Engineer: The binder covers a patch of loops and helices, with a little strand, on adenosylhomocysteine nucleosidase from Erysipelotrichaceae.

The target is: MIAVIAAMDLEVTAITEIMDRVCKHTHSGIDFYEGSIYDKELLVMKSGVGKGNAAMATTILMENYPIDAVINIGTAGGLREEQDILDAVVSERVVQYDMDTSAVDGEEGIGLYFDANQELLERCQQALEHLKVKVHCGLIASGDQFVARNDQLQMILTKFPQSVCAEMEAGAIAQVCTHYHKPFVVMRSLSDVAVKENSHMDFCEYAQKASERSAALCKELFR

The starting 65-residue minibinder is: DLERFRRLARQISEDDLMEFIYFFARQARRRAKENGKDGDEPPVFTDEDMEELLEQMEKYIEMQQ

Modelled complex:
Amino acid sequence: MIAVIAAMDLEVTAITEIMDRVCKHTHSGIDFYEGSIYDKELLVMKSGVGKGNAAMATTILMENYPIDAVINIGTAGGLREEQDILDAVVSERVVQYDMDTSAVDGEEGIGLYFDANQELLERCQQALEHLKVKVHCGLIASGDQFVARNDQLQMILTKFPQSVCAEMEAGAIAQVCTHYHKPFVVMRSLSDVAVKENSHMDFCEYAQKASERSAALCKELFR
Amino acid sequence: DLERFRRLARQISEDDLMEFIYFFARQARRRAKENGKDGDEPPVFTDEDMEELLEQMEKYIEMQQ
Repeated sequence: MIAVIAAMDLEVTAITEIMDRVCKHTHSGIDFYEGSIYDKELLVMKSGVGKGNAAMATTILMENYPIDAVINIGTAGGLREEQDILDAVVSERVVQYDMDTSAVDGEEGIGLYFDANQELLERCQQALEHLKVKVHCGLIASGDQFVARNDQLQMILTKFPQSVCAEMEAGAIAQVCTHYHKPFVVMRSLSDVAVKENSHMDFCEYAQKASERSAALCKELFR
Repeated sequence: DLERFRRLARQISEDDLMEFIYFFARQARRRAKENGKDGDEPPVFTDEDMEELLEQMEKYIEMQQ
């Protein structure tokens, strides 16, 4: 069974609308939508906001369902000048940039890293390219900060210069998946690109397009 | 207006509302930077920003129905 962990209700709805035999279950206050695409079983849920909520939700998932792999979807802020709003990011690695044990561990204590599954990364990249979506593969910077101020942005760019986007849940999801020895991949749709001027897009237009893409990606992945 | 915001916010899940607010906060910070303002201060919503936020909240609620 593959789990899809989303950020928003609109994303969940877009995926459940293309699923067959959808059943809703609630465990420990978290809603799970079980069903199939092309006779392959999947489960759709939300992570909640931040590392604490995402880790809790992912642990409850692992304890209640026989999960083979995890796909995390949602939004992110782009960190590269060549990116545009609605471009996709697919994780090679995820770093919790707000984990810092360097007082004890030196430079190796700056950030906590998790490797995404290479096969899942390649499948996501191929599916998105088939959907004619511009894809950026790389490092996802994940932490319990909403990155809006310049000093937050500069800290990430300085300490983690290979980062391609920033968001708040993937690091916790990756950590739980690694603990349970389950492969994962993260695909995020860019809501802005922090390092350059962007075209304006209102939230509803962005959310609709990102959610439609997430559903289309799921359909391609299960083909 | 605050009363309209509160009424609309009760119709949106907490997780979705956070994404909504963060999207607008990033846009407001970026506009301030483009106008030459220092990006180290919290974003300030203009009356126009607030009206756009409320209109998008209404539209989002309709999209979920």

Analyst: Every structure and outcome here is a model's prediction, untested by experiment.

Engineer: The first candidate has alanine in place of Asp15, which salt-bridges target Lys46, and phenylalanine in place of Tyr22, which rests on target Phe146. Is binding diminished?

Analyst: No, predicted binding is undiminished. The bridge disappears while Phe22 adds contact with target Met168, possibly compensating. The start remains the working design.

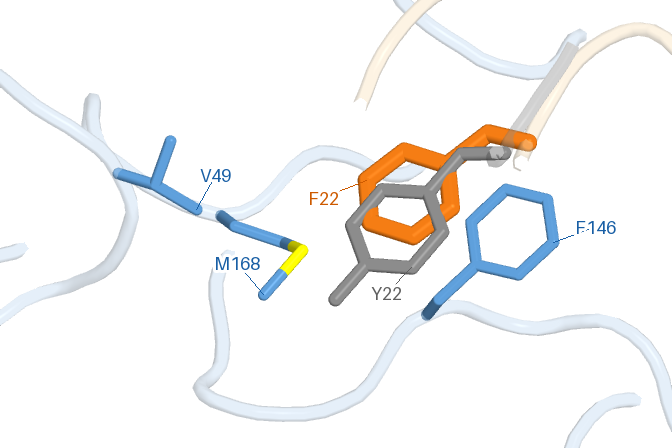
Phenylalanine in place of Tyr22 near target Phe146 and Met168, with the old side chain gray, the new orange and target residues blue. The close-ups each come from a single predicted structure, whose polar contacts are dashed; the discussion ignores those that don't recur across predictions.

Engineer: Next come tryptophan in place of Phe20 and leucine in place of Phe23, both contacting target Phe203, plus lysine in place of both Arg30 and Met63, which touch target Asn198 and Cys204 respectively. What is expected?

Analyst: Binding is likely greatly impaired. No reliable pose emerges, so contacts cannot explain why.

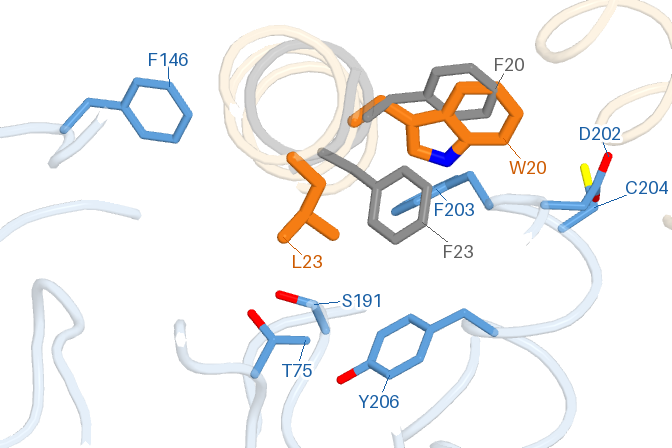
Leucine in place of Phe23 and tryptophan in place of Phe20, near target Phe203 and Tyr206.

Engineer: Take asparagine in place of Ser13, arginine in place of Glu34, histidine in place of Asp40 and tryptophan in place of Met63. The originals adjoin target Asp9, Glu197, Asp151 and Leu10, respectively. Weaker or stronger?

Analyst: Much weaker, by prediction. The binder's placement is uncertain, and no single replacement can be blamed.

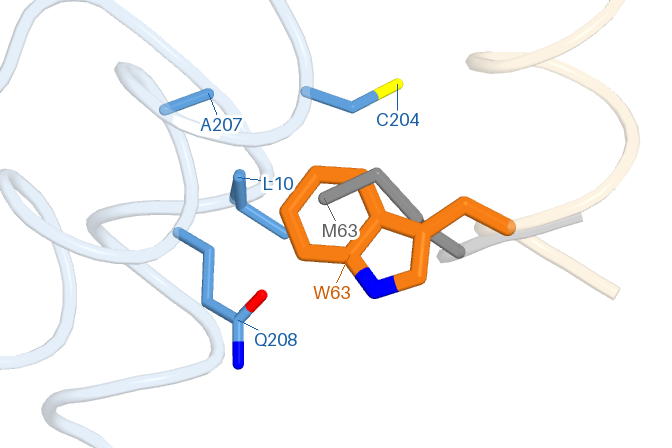
Tryptophan in place of Met63, near target Leu10, Cys204 and Gln208.

Engineer: Would serine in place of Asp15, the partner of target Lys46, mature affinity by itself?

Analyst: No, computed affinity stays flat. Serine hydrogen-bonds to that lysine, and binder Arg30 gains a salt bridge with target Asp192. The charge at position 15 seems dispensable.

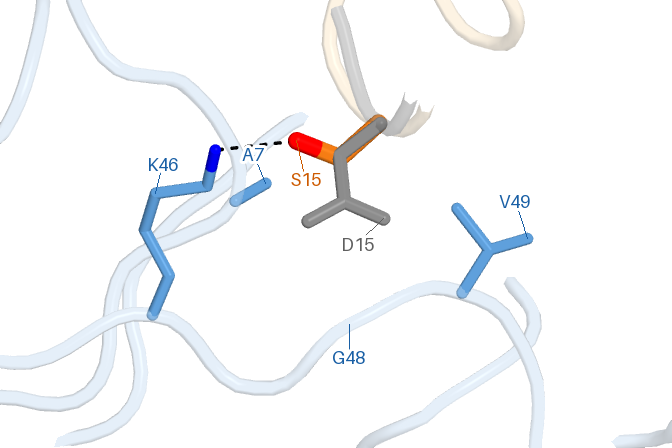
Serine in place of Asp15, near target Ala7 and Lys46.

Engineer: Consider tryptophan in place of Phe23, valine in place of Arg29, leucine in place of Glu34 and glutamate in place of Lys59. The originals sit by target Tyr206, Ala148, Glu197 and Cys204, respectively. Does this hurt or help?

Analyst: Neither, in the model. Trp23 keeps phenylalanine's partners, suggesting that another aromatic ring fits. Val29 loses a hydrogen bond, while Leu34 removes a like-charge pairing.

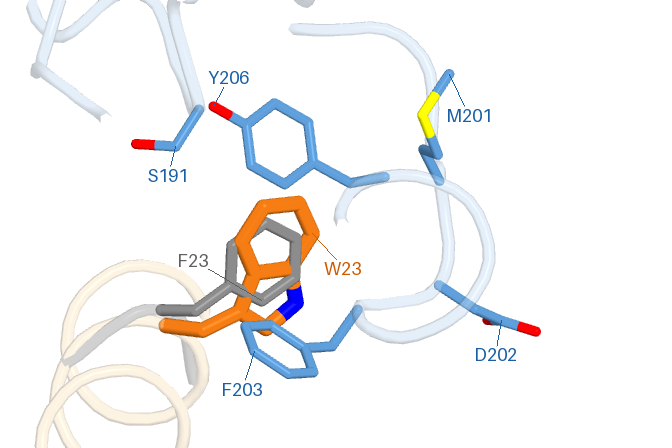
Tryptophan in place of Phe23, near target Ser191, Phe203 and Tyr206.

Engineer: Now alanine in place of Asp16, histidine in place of Met18, leucine in place of Phe24 and tyrosine in place of Arg29. In order, the originals touch target Asp9, Val49, Phe203 (only faintly) and Ala148. Does the complex strengthen or weaken?

Analyst: It is predicted to weaken. Without a dependable pose, the cause stays open.

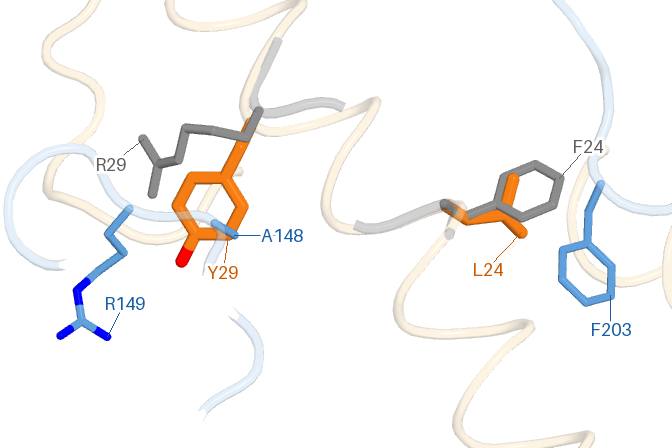
Tyrosine in place of Arg29 and leucine in place of Phe24, with target Ala148, Arg149 and Phe203.

Engineer: Serine in place of Asp15 returns, with lysine in place of Gln27, threonine in place of Gly39 and histidine in place of Glu52. Gln27 grazes target His200, Glu52 hydrogen-bonds to it, and Gly39 bonds backbone to backbone with target Asn150. Is binding diminished?

Analyst: No, predicted binding is enhanced, and all four enter the working design. Ser15 hydrogen-bonds to target Lys46 and Ala7, His52 to target Asp202, and Thr39 keeps the backbone bond. Binder Arg29 and Arg30 gain contacts with target Ala194 and Asp192. Serine alone is neutral, so the benefit presumably involves the others.

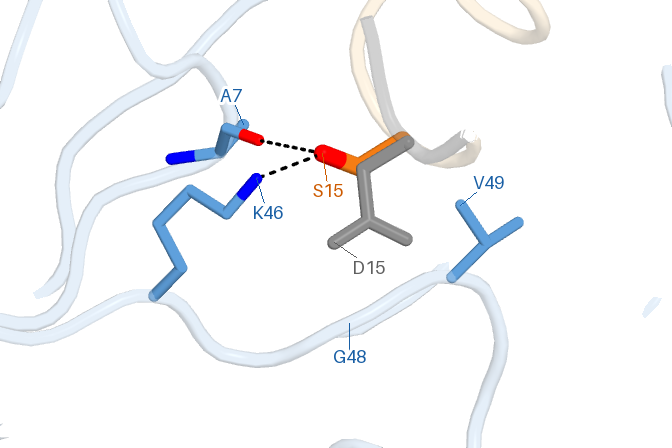
Serine in place of Asp15, near target Ala7, Lys46 and Val49.

Engineer: What is expected from tryptophan in place of Met18 and leucine in place of each of Phe20, Phe24 and Asp40? Met18 touches target Val49 and Phe146, both phenylalanines neighbor target Phe203, and Asp40 hydrogen-bonds to target Asp151.

Analyst: Binding is likely comparable to the working design, which stays. Trp18 retains target Val49, Leu20 retains target Phe203, and Leu40 meets target Arg149. Leu24 has no lasting contact. Neither phenylalanine ring appears essential.

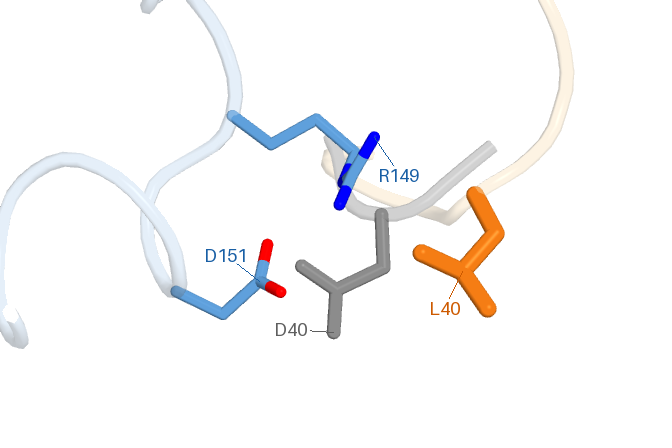
Leucine in place of Asp40 near target Arg149 and Asp151, with the old binder overlaid on the new pose.

Engineer: Try serine in place of Asp40, beside target Asp151, and lysine in place of Gln56, which hydrogen-bonds to the backbone of target Phe203 and Cys204. Weaker or stronger?

Analyst: Far weaker in the prediction, with no trustworthy pose. Lysine cannot reproduce an amide's hydrogen bonding, a plausible cause, though neither replacement is isolated.

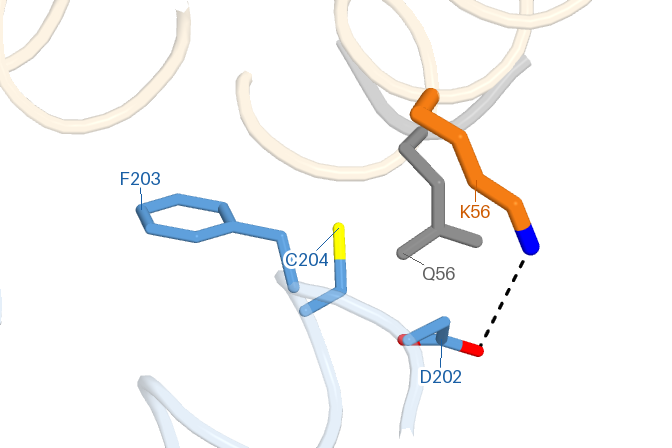
Lysine in place of Gln56, near target Asp202, Phe203 and Cys204.

Engineer: This candidate has alanine in place of Asp16, leucine in place of Phe20, tryptophan in place of Phe23 and tryptophan in place of Thr39. Asp16 lies against target Met8 and Asp9, the rings against target Phe203, and Thr39 against target Asn150. Does affinity mature?

Analyst: No, modelled affinity erodes. Leu20 and Trp23 keep their partners, but Ala16 and Trp39 lose hydrogen bonds to the target backbone, and binder Ser13 and Ser15 release target Lys46. Those polar losses may explain it.

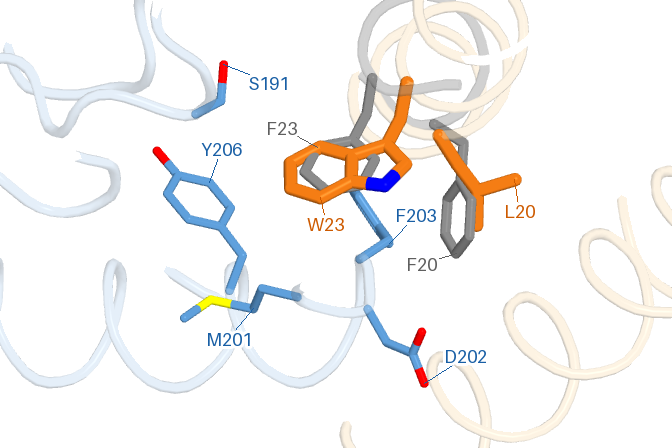
Tryptophan in place of Phe23 and leucine in place of Phe20, near target Phe203 and Tyr206.

Engineer: Does valine in place of Phe23 hurt or help? The ring nestles among target Ser191, Asp202, Phe203 and Tyr206.

Analyst: It hurts predicted binding. Of those four, valine reaches only Phe203, and is probably too small to fill the site.

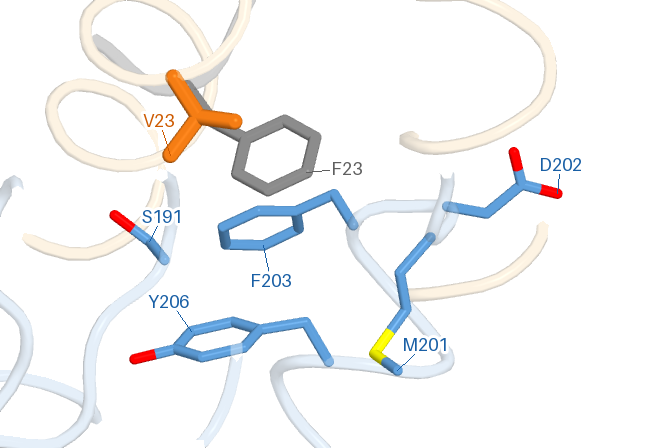
Valine in place of Phe23, near target Ser191, Asp202, Phe203 and Tyr206.

Engineer: Does alanine in place of Arg29 strengthen or weaken the complex? The arginine touches target Ala148 and Arg149 and hydrogen-bonds to the backbone of target Ala194.

Analyst: It strengthens the modelled complex and is carried forward. Ala29 still touches target Ala148, binder Arg26 joins it there, and binder Arg30 reaches target Asn198. Removing a long, charged side chain may let its neighbors settle closer.

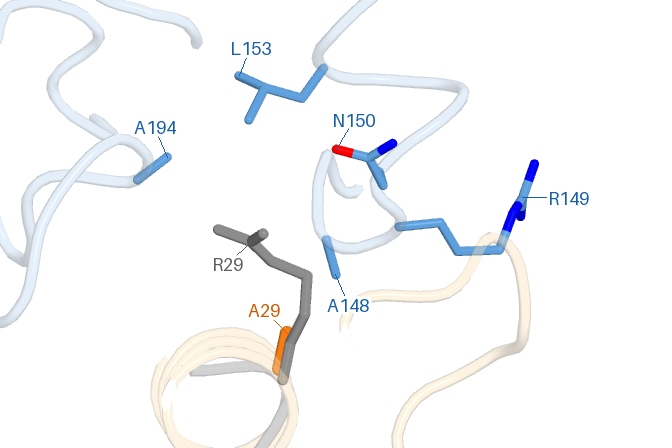
Alanine in place of Arg29, near target Ala148, Arg149 and Ala194.

Engineer: Is binding diminished with leucine in place of Phe20, against target Phe203, and lysine in place of Arg30, which salt-bridges target Asp192 and touches target Asn198?

Analyst: No, it is predicted to be enhanced, and both join the working design. Leu20 preserves its contact. Lys30 keeps the bridge and adds hydrogen bonds to target Asn198 and the backbone of target Val193 and Lys196. Its compact charged tip may suit that loop's carbonyls, although the credit belongs to the pair.

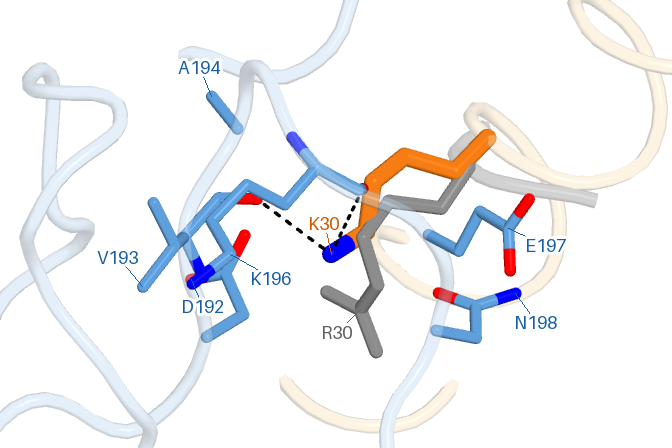
Lysine in place of Arg30, near target Asp192, Val193, Lys196 and Asn198.

Engineer: What is expected from histidine in place of Glu19 and lysine in place of Glu41? Glu19 touches target Met8 and Phe203 and hydrogen-bonds to target Thr75; Glu41 just brushes target Arg149.

Analyst: Likely comparable binding, so neither is kept. His19 loses the hydrogen bond but lies against target Ala7 and Met8, perhaps an even trade. Lys41 stays peripheral.

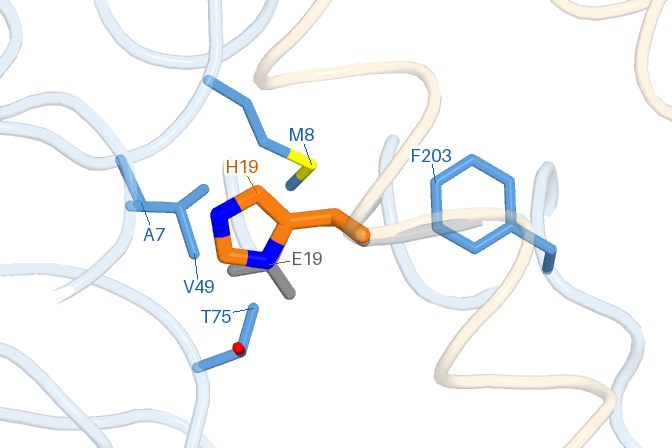
Histidine in place of Glu19, near target Ala7, Met8 and Thr75.

Engineer: Weaker or stronger with leucine in place of Asp16? The aspartate touches target Met8, salt-bridges target Lys46 and hydrogen-bonds to the backbone of target Asp9, close to that residue's like charge.

Analyst: Much weaker, as computed. Leucine contacts target Phe203 instead, and binder Ser13 and Glu19 lose contacts too. The aspartate's polar network apparently outweighs any repulsion.

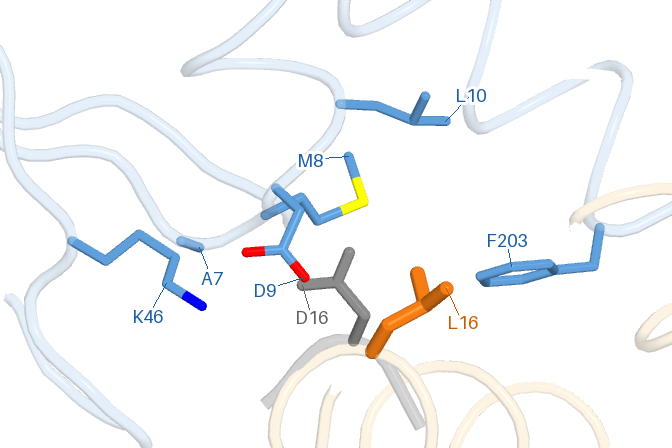
Leucine in place of Asp16, near target Met8, Asp9, Lys46 and Phe203.

Engineer: Which design is best overall?

Analyst: The one carrying Ser15, Leu20, Lys27, Ala29, Lys30, Thr39 and His52. It is predicted to bind far better than the start, with a confidently modelled interface.

Its sequence is: DLERFRRLARQISESDLMELIYFFARKAAKRAKENGKDTDEPPVFTDEDMEHLLEQMEKYIEMQQ

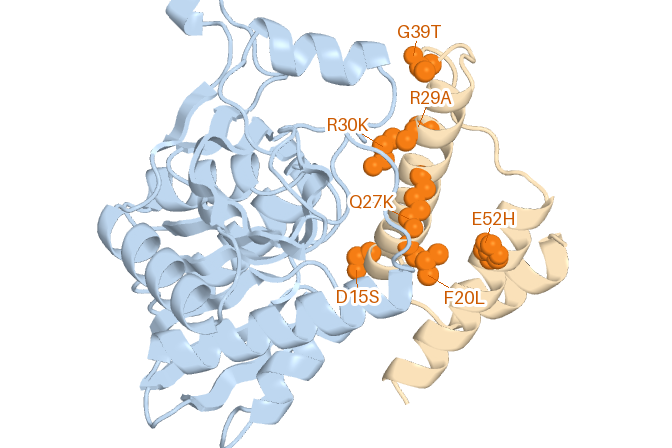
The final complex, with the target pale blue, the binder pale orange and side chains that differ from the start as orange spheres.

Engineer: What does this target want from a binder?

Analyst: The predictions favor an interface carried mainly by the binder's second helix: aspartate at 16 for target Asp9 and Lys46, an aromatic ring at 23 against target Phe203 and Tyr206, and small alanine at 29. Binder Arg26 and Lys30 supply positive charge for target Asp192, with Lys30 favored alongside leucine at 20. On the third helix, Gln56 bonds to the target backbone while Tyr60 and Met63 add packing, though none is varied alone.

The predictions argue most directly against leucine at 16 and valine at 23. Candidates with alanine at 16, or replacements at 56 or 63, also fare worse, but always alongside other changes.